Designing a minibinder against a DUF86 protein

How can a small protein cover a surface where oily side chains lie among charged and polar ones? Burying the oily groups is favourable, but a polar group stripped of water needs a new partner. This is the problem posed by our target, a DUF86 domain-containing protein from a Chloroflexota bacterium.

Target sequence: MTRKRVYTDYLQDIAHYAEKAEQFVAGLDFEHFAANEEKTLAVTHALQIIGEAASHLPASLKQRYPDVSWVDIVGMRNLIVHGYYLVDLEVVWKTVQIDLPPLREVVAKMQRDLEQSDTDA

Starting binder, 65 residues: SEAVEEGLREARSAWPWLVRSLRRRVKEDPEEVERLVRRFYRSLGLDPDDPEVRRDLERFFELAR

This is the structural model for those sequences.
Amino acid sequence: MTRKRVYTDYLQDIAHYAEKAEQFVAGLDFEHFAANEEKTLAVTHALQIIGEAASHLPASLKQRYPDVSWVDIVGMRNLIVHGYYLVDLEVVWKTVQIDLPPLREVVAKMQRDLEQSDTDA
Amino acid sequence: SEAVEEGLREARSAWPWLVRSLRRRVKEDPEEVERLVRRFYRSLGLDPDDPEVRRDLERFFELAR
Repeated sequence: MTRKRVYTDYLQDIAHYAEKAEQFVAGLDFEHFAANEEKTLAVTHALQIIGEAASHLPASLKQRYPDVSWVDIVGMRNLIVHGYYLVDLEVVWKTVQIDLPPLREVVAKMQRDLEQSDTDA
Repeated sequence: SEAVEEGLREARSAWPWLVRSLRRRVKEDPEEVERLVRRFYRSLGLDPDDPEVRRDLERFFELAR
């Protein structure tokens, strides 16, 4: 197994759970999202997985895609895991609405770039 | 030590989220916010009463005000 295949799995996890988080909030306003504990727990869990997967990507790879604030994404996971009582659902909601769509675009580009690198053997 | 430096790095990575999450609560109950942020630092293995950690907390609260 090459390291590129391992990083492909982490990128797939980020892409998958970013899409899921957006789906979980689709068609809701904040009030209905915040009132639905099943959705708030699911979205928070998705964000935790995204941050965990991002923490496994090497710094050299992340430096090639500086439009993403990788430190903020990993810090998001650290807050959710270690400071859940500090998490504000409005911030969670805004993260899904504002931050996940551009993250998905960059991750899709990263996946394509790694696939091209794998075929150059 | 390296363990303290790693814990501070982890705490600092959460600062943008903490500031956004605490903006309203800092005004309503600053003592409660301080208690909860100190709890967060402890969960990262940091002693909030250690002078180095305390300086880091002071910097955080300057950003959050």

The largely helical target site mixes Met76, Leu79, Leu86 and Val91 with Asp72, Arg77, Asn78, His82, Tyr84 and Tyr85. The binder meets it with two helices. Each step alters the parent sequence, meaning the best design so far. Every structure here, and every gain, loss or tie, is a computational estimate rather than a measurement.

1. Q: How does Leu36→Met/Arg39→Phe affect the predicted favourability of binding?

A: It goes down, and the variant has no reliable pose. On the binder's second helix, Leu36 packs against target Tyr85 and Leu86, while Arg39 hydrogen-bonds to Tyr84 and rests on Tyr85. Phenylalanine cannot supply that bond and methionine is more flexible than leucine, so either could be responsible.

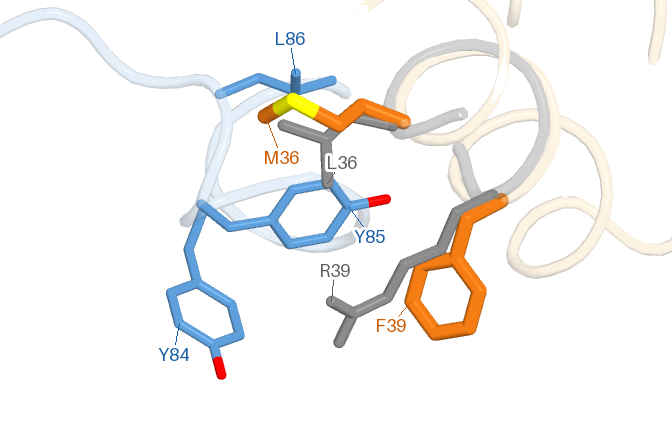
Leu36→Met/Arg39→Phe near Tyr84, Tyr85 and Leu86, with old side chains gray, new ones orange and target residues blue. Only one of the repeated predictions is pictured each time, with dashes for its possible hydrogen bonds; the text counts only contacts that most of the models share.

2. Q: What would you expect from Ser13→Ala/Arg39→Leu?

A: Expect weaker binding, with an uncertain placement. Binder Ser13, on the first helix, hydrogen-bonds to target Asn78, as Arg39 does to Tyr84. Neither replacement side chain can make such a bond, but we cannot tell which loss matters.

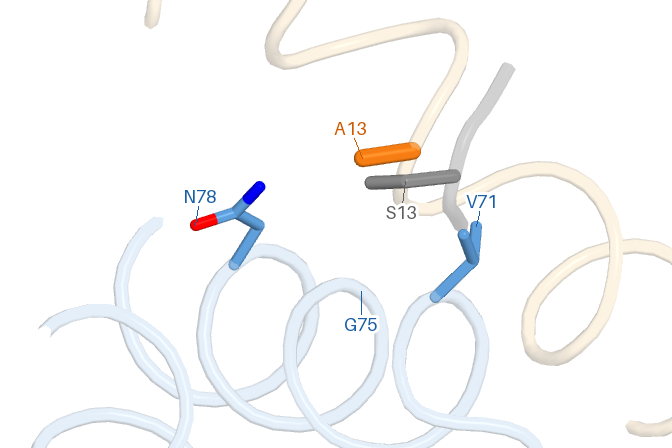
Ser13→Ala beside target Val71, Gly75 and Asn78.

3. Q: We need a binder at least as good as the parent sequence. Does Glu10→Trp/Arg20→Glu clear that bar?

A: No, it is predicted to fall far short, without settling into a clear pose. Binder Glu10 only grazes target Asn78, and Arg20 packs on Val91. Tryptophan may be too bulky here, or the new negative charge may be repelled by target Asp72.

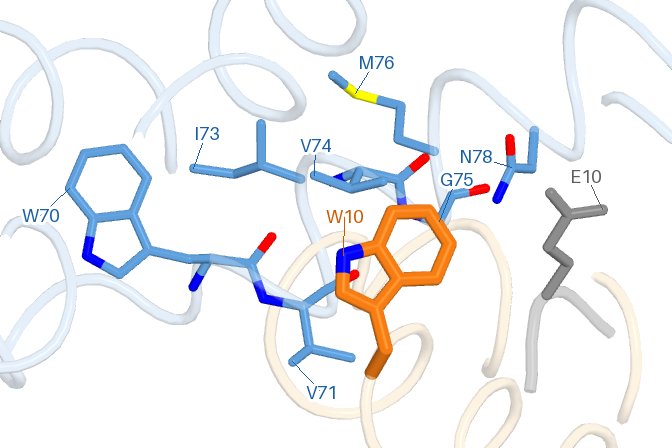
Glu10→Trp, laid onto the parent's pose, near target Val74, Gly75 and Asn78.

4. Q: What does Leu18→Phe/Arg39→Met do to the computed favourability of binding?

A: It goes down, and the docking becomes doubtful. Binder Leu18 sits against target Leu79 and Leu86, where a rigid ring may fit poorly. Methionine also gives up the bond to Tyr84. Arg39 is replaced in several losing variants, but never alone, so its importance remains an inference.

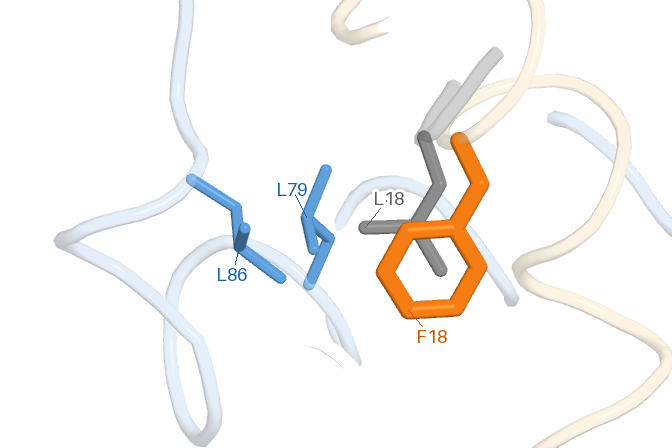
Leu18→Phe beside target Leu79 and Leu86.

5. Q: What should we expect if Ala14→Pro/Arg25→Ala is applied?

A: Expect much weaker binding, and no trustworthy pose. Binder Ala14 lies lightly against target Gly75 and Leu79, and Arg25 hydrogen-bonds to the Tyr85 backbone. Proline lacks the amide hydrogen a helix relies on and may distort the first helix, while alanine cannot reach Tyr85.

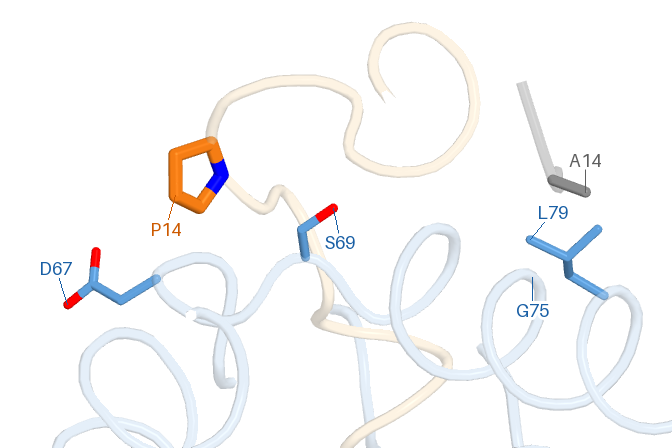
Ala14→Pro, laid onto the parent's pose, near target Gly75 and Leu79.

6. Q: Is Trp17→Tyr/Ser21→Asn at least as good as the parent sequence?

A: No, the prediction falls short and leaves the placement unresolved. Binder Trp17 spreads across target Met76, Leu79, Val91 and Thr95, while Ser21 skims the stretch from Leu86 to Asp88. Tyrosine brings a hydroxyl to a mostly oily patch, and asparagine needs more room than serine. Either may cost something.

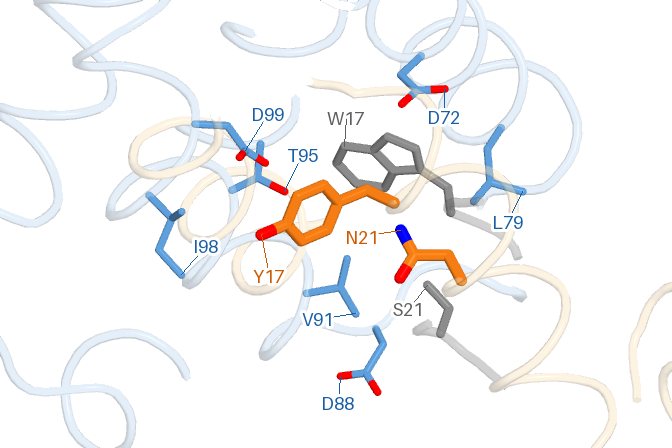
Trp17→Tyr/Ser21→Asn, laid onto the parent's pose, near target Leu79, Asp88, Val91 and Thr95.

7. Q: How is the predicted favourability of binding affected by Trp17→Val?

A: It goes up, and this becomes the parent sequence. Valine keeps target Met76 and touches Asp72, giving up the ring's reach to Val91 and Thr95. Binder Arg20 leaves Val91 to form a salt bridge with Asp72, Pro16 packs on target Val71, and Ser43 on His82. The smaller side chain seems to let its neighbours settle more favourably.

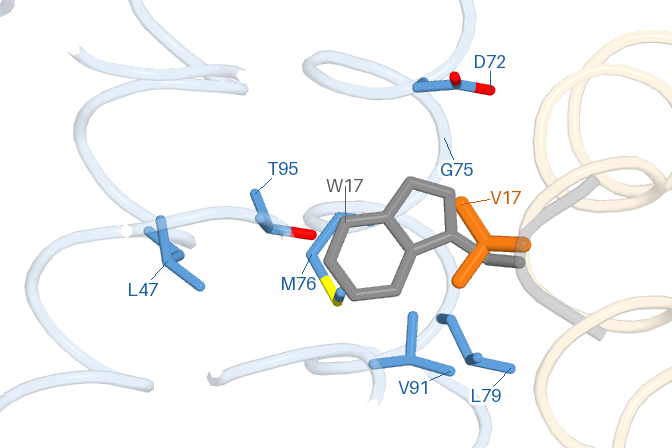
Trp17→Val among target Asp72, Met76, Leu79, Val91 and Thr95.

8. Q: What would you expect from Ser21→Val?

A: Expect far weaker binding, with no dependable pose. Binder Ser21 only brushes target Leu79, Leu86, Asp88 and Val91, so its contacts do little to explain this. Perhaps the gap is too tight for a branched side chain, which would also fit the result with asparagine.

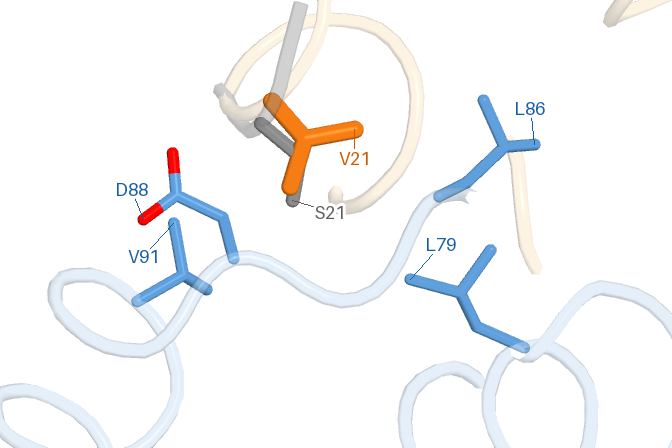
Ser21→Val near target Leu79, Leu86, Asp88 and Val91.

9. Q: Does Glu10→Asp/Phe40→Asp meet the bar set by the parent sequence?

A: No, it is computed to fall far below, and its position is uncertain. Binder Glu10 hardly meets target Asn78 and His82. Phe40, however, packs on Leu79, His82, Gly83 and Leu86, with a backbone hydrogen bond involving Tyr85. Putting a charge in place of that ring is the likelier cause, though it is not tested alone.

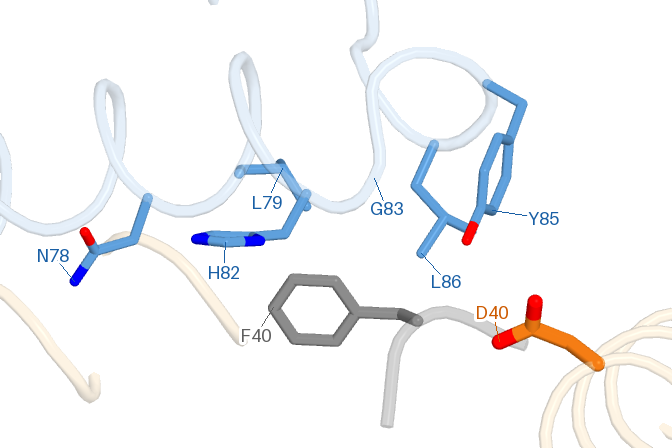
Phe40→Asp, laid onto the parent's pose, near target Leu79, His82, Gly83, Tyr85 and Leu86.

10. Q: What happens to the modelled favourability of binding with Arg9→Glu/Glu10→Lys?

A: It goes up, and both substitutions are carried forward. Binder position 9 has no steady target contact before or after. Lys10 packs on target Asn78, which glutamate only grazed, though it brings a positive charge near Arg77. The packing may outweigh that repulsion, or the swapped charges may suit the binder's own helix.

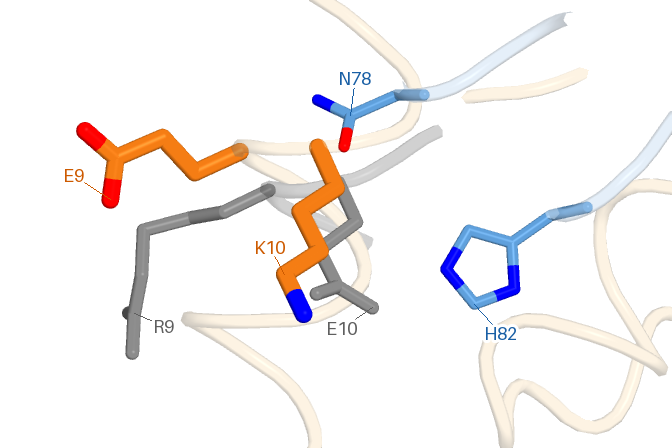
Arg9→Glu/Glu10→Lys, with target Asn78 and His82.

11. Q: What do you expect Leu44→Gln to do?

A: Expect much weaker binding, and an ill-defined complex. Leu44, on the binder's second helix, packs against target His82. Glutamine is similar in size but polar, which suggests that this position needs a nonpolar surface, whether for the histidine ring or for the binder's own fold.

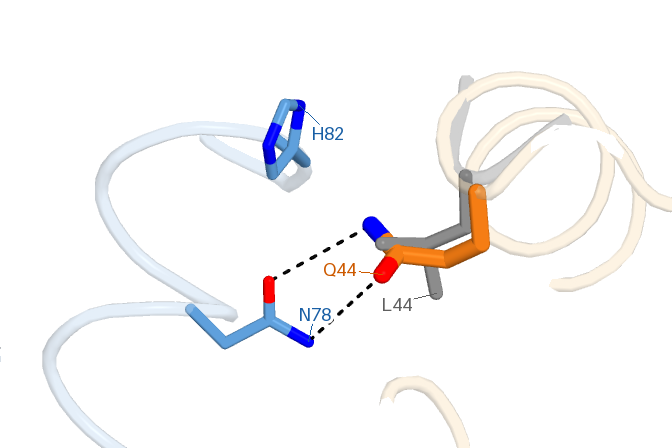
Leu44→Gln near target Asn78 and His82.

12. Q: Does Pro16→Tyr/Val17→Trp hold its own against the parent sequence?

A: Yes, it roughly matches it in prediction, but is not adopted. Binder Tyr16 packs on target Asp72, which proline was only skimming. Trp17 hydrogen-bonds to the Asp72 backbone and covers Gly75, Met76, Val91 and Thr95. Binder Arg20 returns to Val91 and loses its salt bridge, so gains and losses appear to cancel.

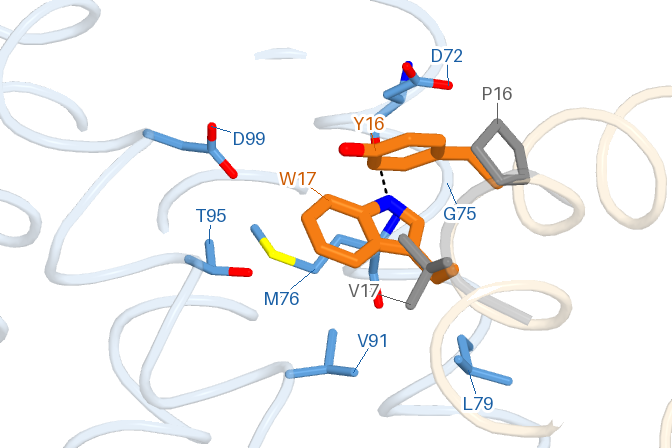
Pro16→Tyr/Val17→Trp near target Asp72, Gly75, Met76, Val91 and Thr95.

13. Q: How does Lys10→Val/Leu18→Ala affect the predicted favourability of binding?

A: It is essentially unaffected, so the parent sequence stays. Binder Val10 still packs on target Asn78, without a like charge near Arg77. Ala18 keeps Leu79 but loses Leu86, while binder Ala14 gains packing on Leu79 and Arg39 a backbone hydrogen bond with Tyr85. These gains may offset the missing leucine.

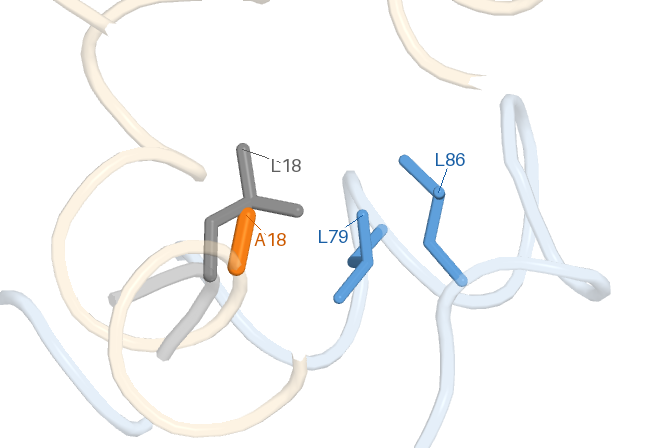
Leu18→Ala beside target Leu79 and Leu86.

14. Q: What would you expect if Leu36→Ile/Leu44→Ser were applied?

A: Expect far weaker binding. Binder Ile36 keeps target Leu86 but loses Tyr85, and Ser44 scarcely reaches His82. Other contacts go too: binder Leu22 with Leu86, Arg39 with Tyr84, and Phe40 with Gly83. The second helix seems to loosen. A polar residue at 44 again accompanies a large loss, though isoleucine may contribute.

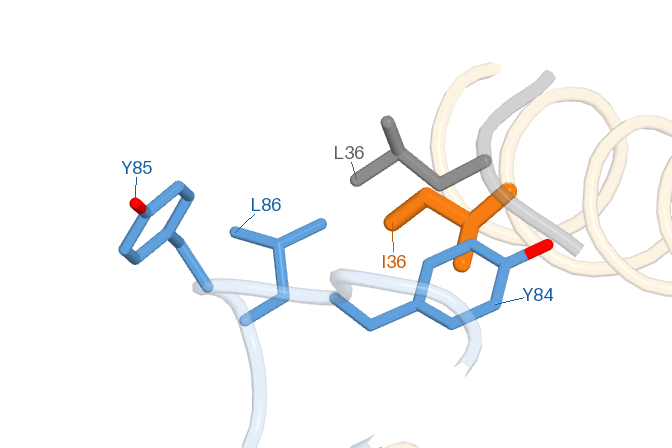
Leu36→Ile near target Tyr84, Tyr85 and Leu86.

15. Q: Does Val17→Trp on its own clear the bar?

A: No, it is predicted to fall short. Both residues pack on target Met76 and Leu79, and tryptophan adds Val91 and Thr95. Yet binder Arg20 again trades its Asp72 salt bridge for Val91. More contact surface need not mean a better design, and the comparison suggests that Tyr16 compensates for tryptophan in step 12.

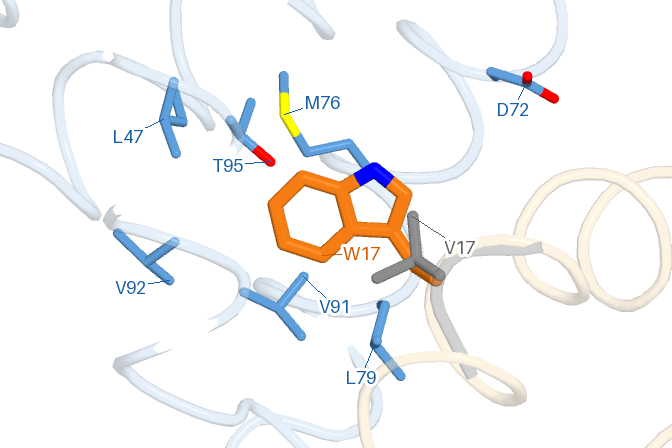
Val17→Trp among target Asp72, Met76, Leu79, Val91 and Thr95.

16. Q: How is the computed favourability of binding affected by Ser13→Thr/Pro16→Asn?

A: It goes up greatly, and both substitutions are kept. Binder Thr13 exchanges serine's bond to target Asn78 for packing on Val71 and Val74, which suits its extra methyl group. Asn16 hydrogen-bonds to Asp72, as proline could not, and binder Lys10 gains a backbone hydrogen bond with Asn78. Removing proline may also steady the helix, but the credit cannot be divided.

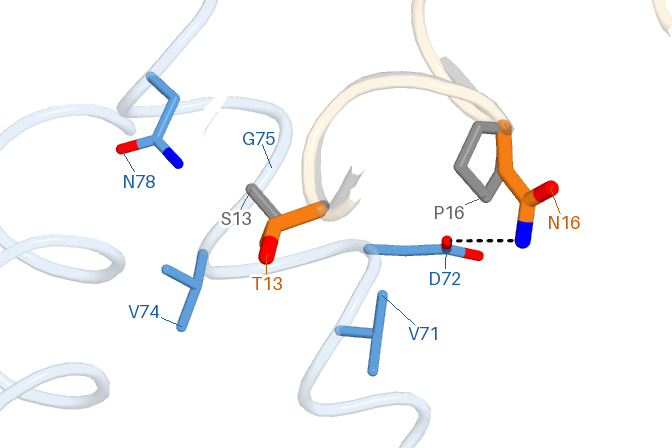
Ser13→Thr/Pro16→Asn near target Val71, Asp72, Val74, Gly75 and Asn78.

The best design overall is that of step 16, carrying Arg9→Glu/Glu10→Lys/Ser13→Thr/Pro16→Asn/Trp17→Val. It is predicted to bind far better than the start, with a confidently modelled interface.

Final binder: SEAVEEGLEKARTAWNVLVRSLRRRVKEDPEEVERLVRRFYRSLGLDPDDPEVRRDLERFFELAR

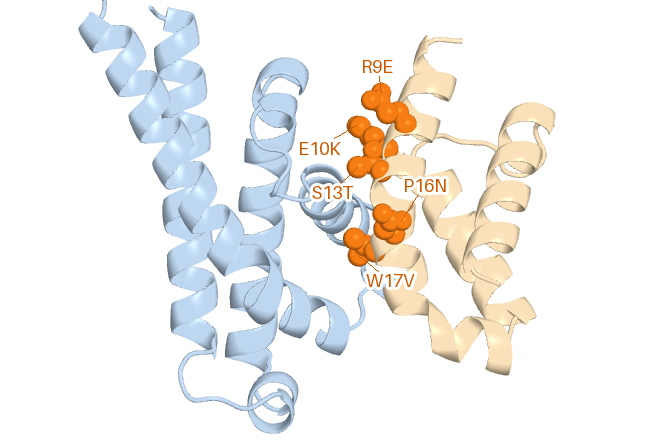
The final complex, with the target pale blue, the binder pale orange and side chains that differ from the start as orange spheres.

What, then, does this target want? On the binder's first helix, the predictions favour modest side chains matched to their neighbours: threonine at 13 against target Val71 and Val74, together with asparagine at 16 bonding to Asp72, and valine rather than tryptophan at 17 against Met76. Binder position 10 suits a residue that packs on Asn78. Leu18 and Leu22 cover target Leu86, although alanine at 18 is tolerated alongside Val10.

On the second helix, they favour keeping the starting residues: nonpolar Leu36, Phe40 and Leu44 over the target's His82 to Leu86 stretch, with Arg39 bonding to Tyr84 and Ser43 to the His82 backbone. The clearest things to avoid are a polar side chain at binder position 44 and valine in place of the small Ser21. Paired substitutions also caution, less firmly, against a charge at 40, proline at 14 and the loss of Arg39.